Mutating a Minibinder Against DedD

A histidine in a loop of the bacterial cell division protein DedD made a distinctive landmark, approached by two helices of a 76-residue minibinder.

Target sequence: MAEEKIIRPNWDEYFLGLIEPIGKRATCGRGRSGAVIVSPHRTILATGYVGAPPGQPHCDEVGHMMRTVIDEAGNQSQHCVRTLHAEENAILQCAKDGIKIEGATLYCKMVPCYNCAMRIVRVGVKKVVAQKRYHADGLSVKLFNDANVELIIIENTTEEYKNQ

Starting binder: GPDFEEFRPYFESEEAFQLFLIFQKIQEGPDDEAILRFLISRGPSAARALAEHAEEFDYYGFDPDELRALAEEALQ

Modelled complex:
Amino acid sequence: MAEEKIIRPNWDEYFLGLIEPIGKRATCGRGRSGAVIVSPHRTILATGYVGAPPGQPHCDEVGHMMRTVIDEAGNQSQHCVRTLHAEENAILQCAKDGIKIEGATLYCKMVPCYNCAMRIVRVGVKKVVAQKRYHADGLSVKLFNDANVELIIIENTTEEYKNQ
Amino acid sequence: GPDFEEFRPYFESEEAFQLFLIFQKIQEGPDDEAILRFLISRGPSAARALAEHAEEFDYYGFDPDELRALAEEALQ
């Protein structure tokens, strides 16, 4: 009889597994994502999720901070401009609490956007682990390469199934 | 804003580069008409790319259904 084998996640799998539950705390109904910053000794330095800065109303409480735009037909549309990205919130929490980021690893779901990537490089992150790429991420990937920040993308190691 | 042309080779395709430019544009917080004009200025392939990949923008707080509607309007 075969015995059931317990499979322990490696460290990257473990920390990536935290992204979804962290992201569930996001205060905006769109862009629910999380980030984790981990020390070289594998302690969690900070977590972050998409949301308004502390002391500001959250989207779920007061609605989005929307720009109302009116076209020539009188139609209105709304754009949310209230929230910060999970990566930026995690970095800013470290800054607020006086926690050193230099040498850390950042875990996130998508490759950080270009603006976040610049901050990630600036604070001395040495490794970024993301689950997914997206089409607009090319400049972020270049930035990490130029800065000698290791970028690991988990879904790049598995061919994407495209067909039914 | 900057045109980023020198960075075009770092994208997998012309569509990927156009999606990056769209991403940078909507982070400026433009109204729908400004987004529409931008899409038209980039050409039909940019609007089609946005319609196809609008879900990628959701993680950054942009409504994919709204973006698809703008892309479809730009293609008319």
């Amino acid at each position: 009889m075969a015995e059931e084998k317990i499979i322990r996640p490696n460290w990257d799998e473990y920390f990536l597994g935290l992204i979804e539950p962290i992201g569930k705390r996001a205060t905006c109904g769109r862009g629910r994502s999380g980030a984790v910053i981990v020390s070289p000794h594998r302690t969690i330095l900070a977590t972050g999720y998409v949301g308004a800065p502390p002391g500001q109303p959250h989207c779920d409480e007061v609605g989005h901070m929307m720009r109302t735009v009116i076209d020539e037909a009188g139609n209105q549309s709304q754009h949310c401009v209230r929230t910060l990205h999970a990566e930026e919130n995690a970095i800013l929490q470290c800054a607020k609490d006086g926690i050193k980021i230099e040498g850390a690893t950042l875990y996130c779901k998508m490759v950080p956007c270009y603006n976040c990537a610049m901050r990630i490089v600036r604070v001395g992150v040495k490794k970024v682990v993301a689950q997914k790429r997206y089409h607009a991420d090319g400049l972020s990937v270049k930035l990490f390469n130029d800065a000698n920040v290791e970028l690991i993308i988990i879904e790049n190691t598995t061919e994407e199934y495209k067909n039914q | 804003g900057p045109d980023f042309e020198e960075f075009r080779p770092y994208f997998e395709s012309e569509e990927a580069f156009q999606l990056f430019l769209i991403f940078q544009k909507i982070q400026e917080g433009p109204d729908d008409e400004a987004i529409l004009r931008f899409l038209i200025s980039r050409g039909p392939s940019a609007a089609r790319a946005l319609a196809e990949h609008a879900e990628e923008f959701d993680y950054y707080g942009f409504d994919p259904d709204e973006l698809r509607a703008l892309a479809e309007e730009a293609l008319q």

That histidine was target H135. To one side lay the helix carrying target L139 and K142, and to the other, target H85, C113 and a loop bearing R30. All structures, and all verdicts on binding, came from computation rather than measurement. Each candidate was compared with the working design, the best obtained up to then. Below, residues belong to the binder unless marked as the target's.

1. The predicted effect on affinity of E12->P, D32->Q and F62->M was strongly detrimental. Loop residue E12 and helix 3 residue D32 had made no steady contact, and F62 only grazed target R30. The candidate had no reliable docking position, which these sparse contacts did not explain.

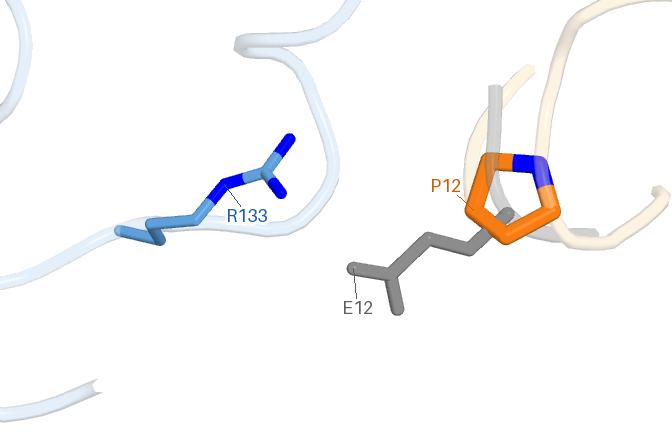
E12->P overlaid on the earlier pose near target R133, with the old side chain gray, the new one orange and target residues blue. In every panel, a dashed line is a polar contact in that particular model; only those that persist from model to model count as bonds in the text.

2. When F7->Y, E56->P and Y60->Q were introduced, the computed verdict was severe impairment, with no dependable pose. F7 had lain against target L139 and K142. In helix 4, E56 had hydrogen-bonded to target H135, and Y60 to target Y134 and the V111 backbone. Proline may also have disturbed the helix.

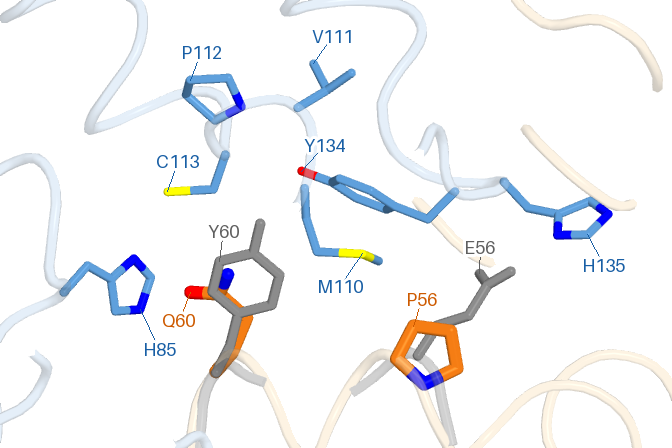
Y60->Q and E56->P overlaid on the earlier pose, with target H85, V111, Y134 and H135.

3. The F11->M, L19->F, E56->D variant was expected to bind far more weakly than the working design and could not be placed with confidence. Loop residue F11 had covered target A136, G138 and L139, while L19 in helix 2 touched target H135. Aspartate kept the charge of E56 but perhaps lacked its reach.

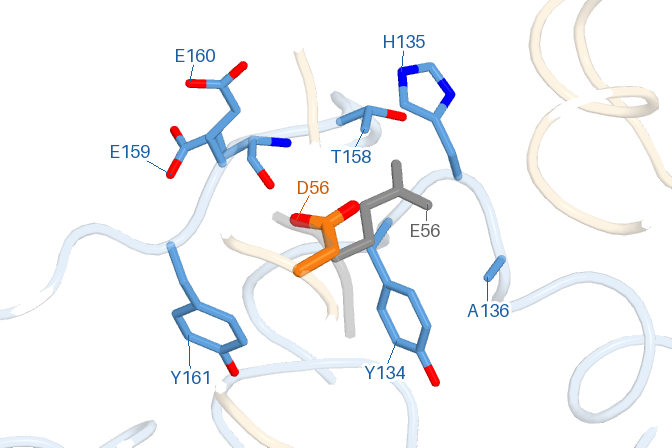
E56->D beside target Y134, H135 and A136.

4. For G29->W, H53->Y and Y60->L, the modelled effect on affinity was very unfavorable, and docking became uncertain. G29 had no steady partner, and H53 had rested on target H135. Leucine removed the ring lying against target H85, C113 and Y134, though bulky tryptophan in a loop could also have been responsible.

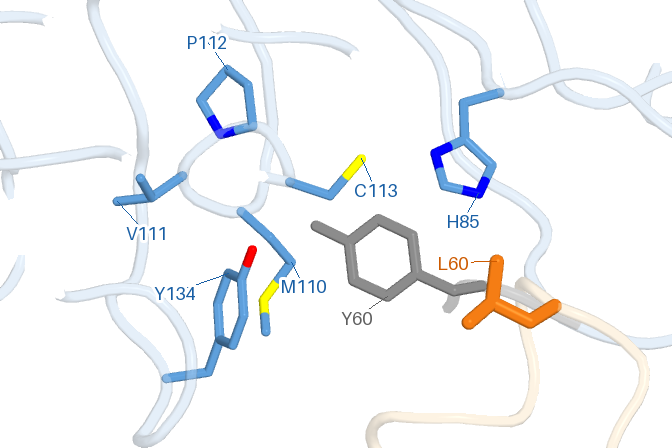
Y60->L overlaid on the earlier pose among target H85, C113 and Y134.

5. With Q27->M, D31->T and I35->V in place, binding was predicted to suffer greatly, and no convincing pose emerged. Q27 in helix 2 had only brushed target H85, C113 and N115, and the other two had no lasting contacts. The interface offered little explanation.

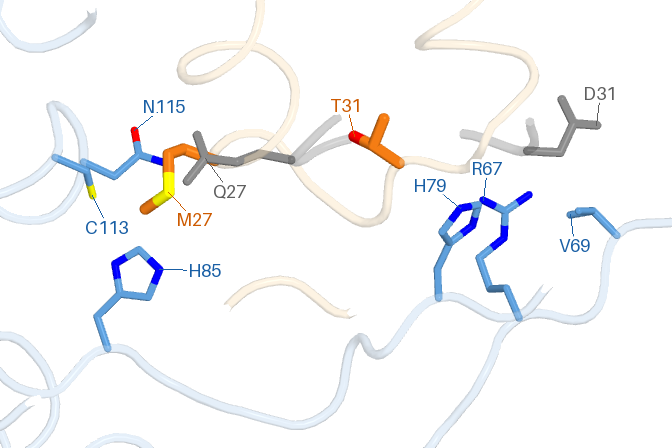
Q27->M and D31->T overlaid on the earlier pose near target H79, H85, C113 and N115.

6. The F7->L variant was expected to bind more weakly than the working design. Leucine in helix 1 still met target L139 but no longer reached target K142, and nearby F4 lost its own contact with target L139. The larger, flat ring probably spanned this patch better and supported its neighbor.

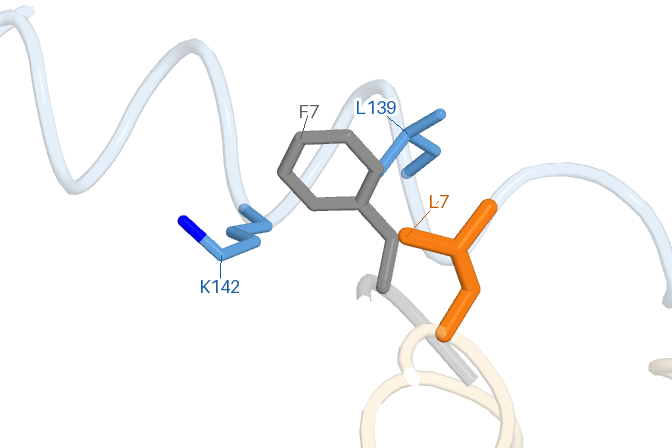
F7->L facing target L139 and K142.

7. The predicted effect of E56->Q on affinity was detrimental, and the pose became doubtful. Glutamate had packed against target Y134 and H135 and hydrogen-bonded to both the side chain and backbone of that histidine. Glutamine is almost the same size, suggesting that the carboxylate, with its charge and two accepting oxygens, mattered.

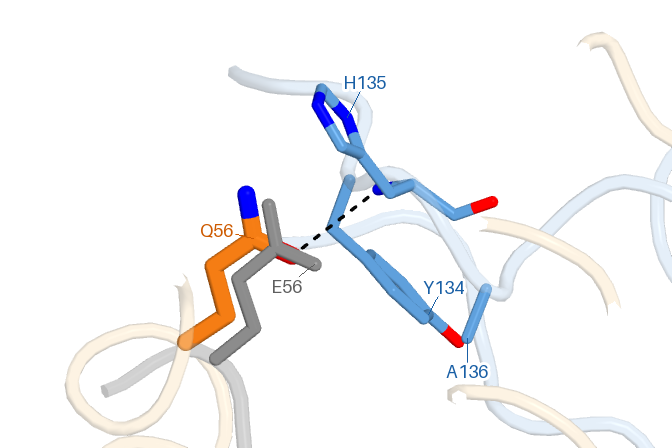
E56->Q beside target Y134, H135 and A136.

8. Introducing F11->Q, D31->Q and Y59->Q brought a computed verdict of heavy impairment, without a trustworthy pose. D31 had no steady contact, but F11 had lain on the target's L139 helix and Y59 against target K109 and M110. Replacing both rings with polar amides plausibly sacrificed too much nonpolar packing.

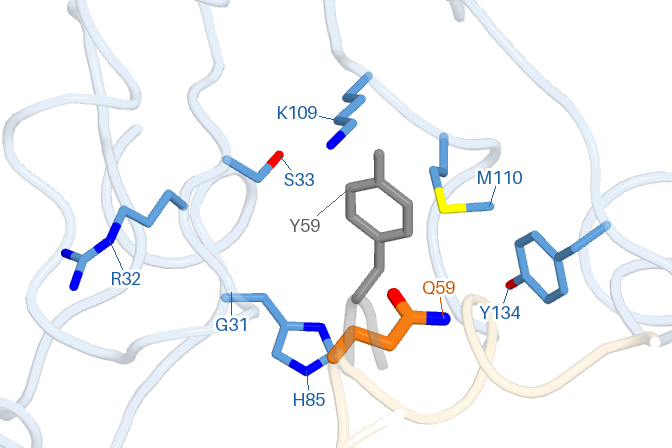
Y59->Q near target S33, K109 and M110.

9. The F23->Q variant was expected to bind more strongly than the working design. In helix 2, phenylalanine had touched target C113, whereas glutamine leaned on target A136. Q27 now packed against target C113, Y60 gained target M110, and G29 formed a backbone hydrogen bond with target C80. A slimmer side chain may have let the surrounding residues settle closer. The mutation entered the working design.

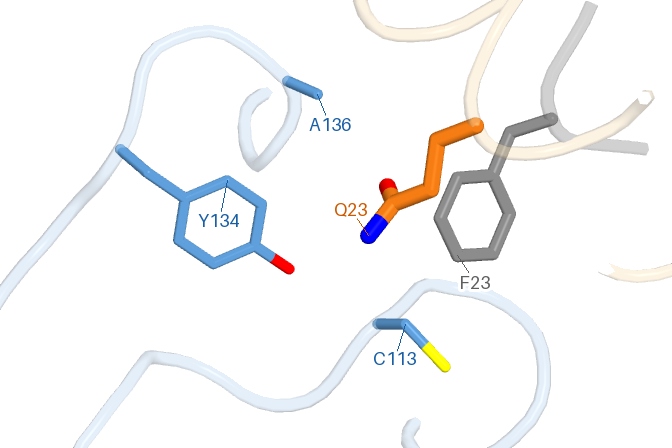
F23->Q among target C113, Y134 and A136.

10. The modelled effect on affinity of A16->V, L19->F and Q23->F was sharply negative, with no secure pose. Restoring F23 undid the previous gain, while the other mutations enlarged two side chains touching target H135. Crowding was a possible cause, though no mutation could be singled out.

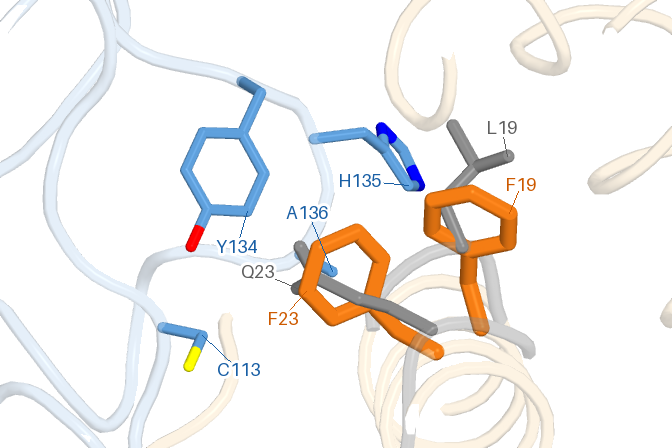
Q23->F and L19->F near target C113, H135 and A136.

11. When F4->P, L19->I and D63->S were introduced, the predicted verdict was major impairment, and the binder's placement was unreliable. Loop residue F4 had contacted target L139, L19 had met target H135, and D63 had formed a salt bridge with target R30. Uncharged serine could not replace that bridge, but the other changes might have mattered as much.

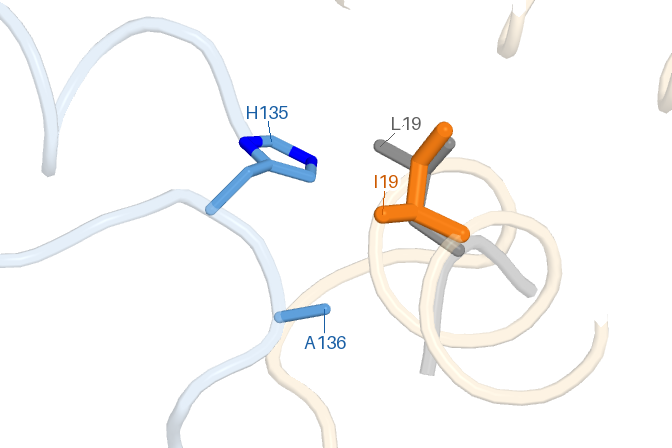
L19->I beside target H135 and A136.

12. The F11->I, E28->Y, E52->T variant was expected to bind much more weakly than the working design and found no dependable position. E28 had used only its backbone to bond with target H79, and E52 had no steady partner. Branched isoleucine may have fitted poorly where the F11 ring lay flat over target G138.

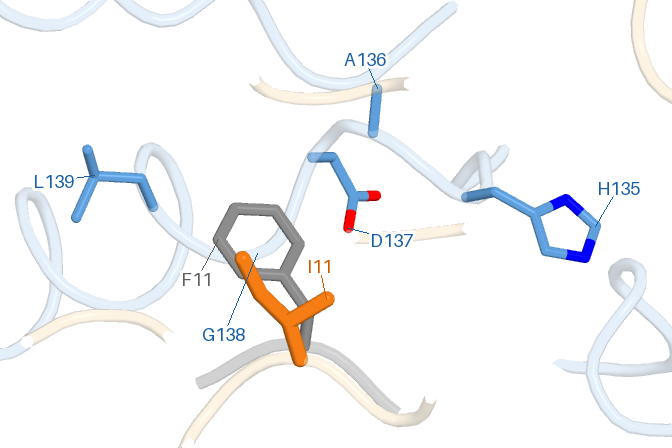
F11->I overlaid on the earlier pose at target A136, G138 and L139.

13. For Y10->V, F11->V and L19->E, the computed effect on affinity was severely detrimental, leaving the pose unresolved. Y10 in helix 1 had packed against target K142. Two small valines probably left the target's helix poorly covered, while glutamate put a charge into the nonpolar contact with target H135.

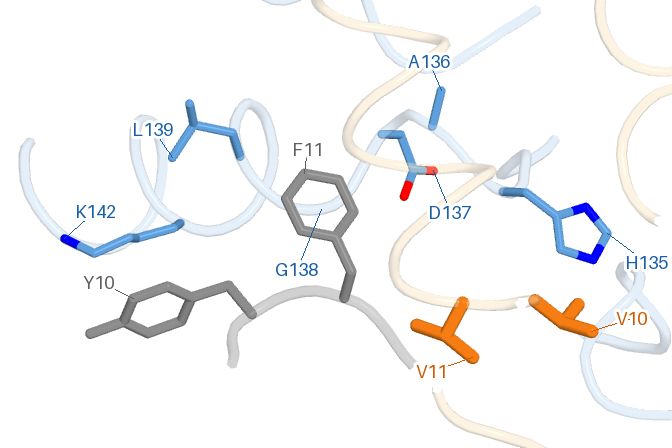
F11->V and Y10->V overlaid on the earlier pose along target G138, L139 and K142.

14. With E12->Y, A16->S and E28->L introduced, binding was predicted to deteriorate greatly. The binder adopted a different pose. Y12 reached target R133 and T158, and S16 added a hydrogen bond to its packing on target H135. L28 lacked the earlier backbone bond to target H79 and merely skimmed target D71, N75 and Q76. The new contacts evidently did not compensate for the rearrangement.

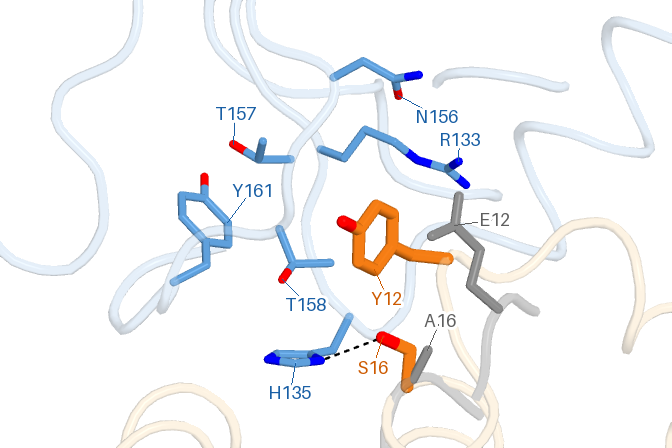
E12->Y and A16->S near target R133, H135 and T158.

15. The F7->L, F20->L, Y59->F variant was expected to bind far less well than the working design, and its docking was uncertain. F7->L had already been unfavorable alone. Shrinking F20, which had touched target Y114, A136 and L139, probably thinned the same patch further. The cost of removing the Y59 hydroxyl could not be separated.

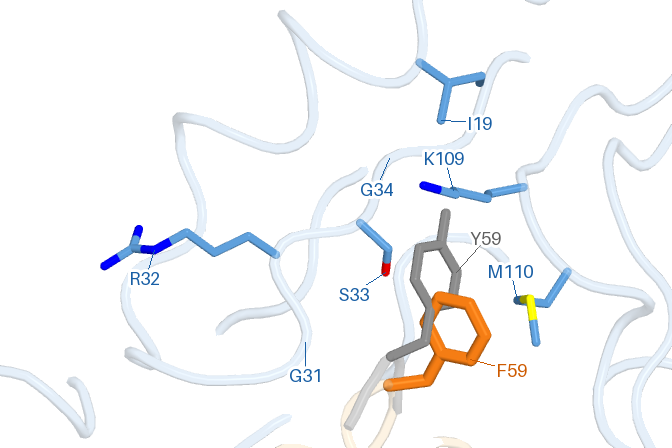
Y59->F overlaid on the earlier pose near target S33, K109 and M110.

16. The predicted effect on affinity of Q27->E, Y60->F and E66->H was beneficial. Position 27 traded a hydrogen bond to target H85 and packing on target C113 for a hydrogen bond to target N115. F60 stayed against target H85 and Y134 but lost the tyrosine's hydrogen bonds and its contact with target M110. Position 66 remained out of contact, and D65 lost a salt bridge to target R30. The contacts did not account for the gain, but they suggested that the Y60 hydroxyl was dispensable. All three mutations were carried forward.

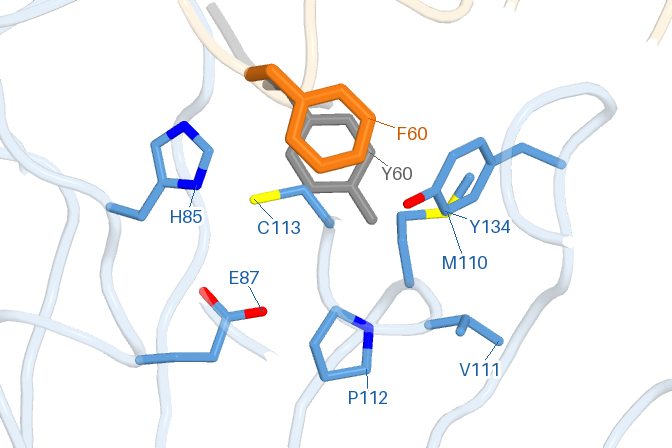
Y60->F among target H85, V111 and Y134.

17. When E12->W, L19->V and Y59->R were introduced, the computed verdict was substantial impairment. W12 reached target R133 and H135, and V19 still touched that histidine. R59 abandoned target K109 and M110 for a salt bridge with target E87 and hydrogen bonds to target H85 and V111. The pose shifted: Y10 gained contacts, but F4 and F11 left target L139, and F20 left target Y114. That lost packing may have outweighed the new bonds.

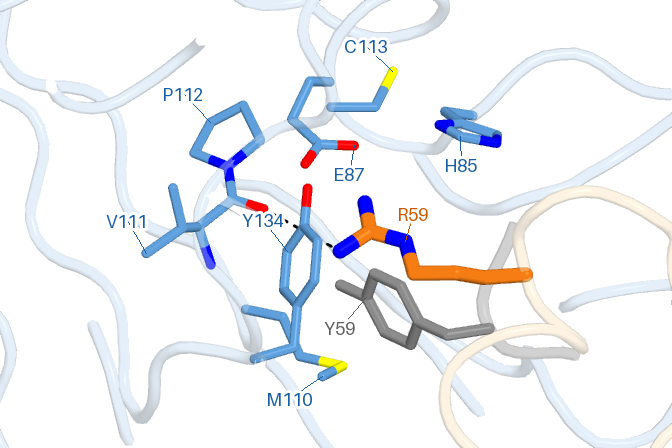
R59 from Y59->R, near target H85, E87 and V111.

18. The E72->R variant was expected to bind on par with the working design, which was retained. Neither side chain in helix 5 made steady contact, so the charge reversal was probably too remote to matter.

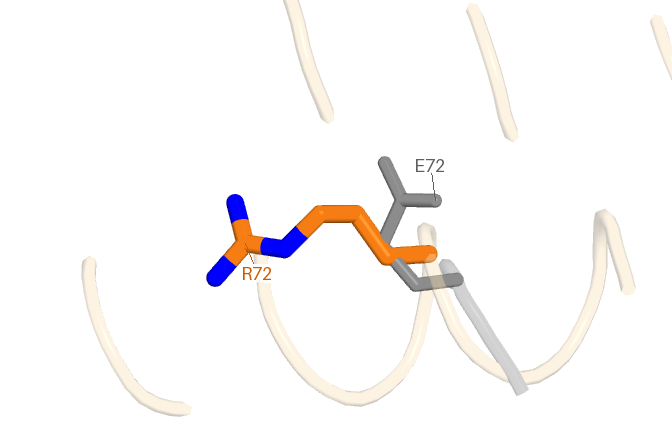
E72->R, with no target residue close enough to be drawn.

19. The modelled effect on affinity of F4->Y, H53->Y and F62->H was favorable. Y4 kept target L139 and added target Y114, Y53 still rested on target H135, and H62 only grazed target R30, as F62 had. Elsewhere, D31 met target H79, and D65 regained its salt bridge with target R30. Wider aromatic coverage may have helped, although no mutation was tested alone. All three were kept.

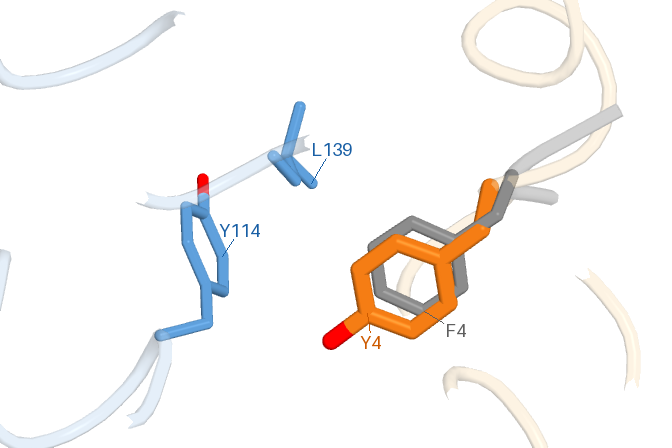
F4->Y beside target Y114 and L139.

Candidate 19 was the best design overall, carrying F4->Y, F23->Q, Q27->E, H53->Y, Y60->F, F62->H and E66->H. It had a confidently modelled interface and was predicted to bind far better than the starting binder.

Final binder: GPDYEEFRPYFESEEAFQLFLIQQKIEEGPDDEAILRFLISRGPSAARALAEYAEEFDYFGHDPDHLRALAEEALQ

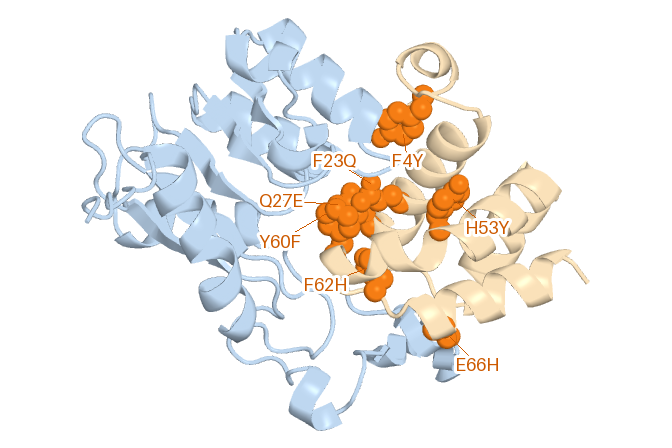
The final complex, with the target pale blue, the binder pale orange and side chains differing from the start as orange spheres.

The predictions favored aromatic side chains at binder positions 4, 7, 10, 11 and 20, covering target Y114, A136, G138, L139 and K142. Around target H135, they favored glutamate at 56, accompanied by A16, L19 and Y53. Rings at 59 and 60 served target K109 and M110, and target H85 and Y134, respectively, while D58, D63 and D65 paired with target R30. Position 23 did better with glutamine than with phenylalanine.

Single mutations supported only the preferences at 7, 23 and 56, with the rest inferred from contacts and combined changes. The predictions argued against shrinking the rings over target L139, neutralizing E56, or adding contacts at the price of displacing the binder from its established packing.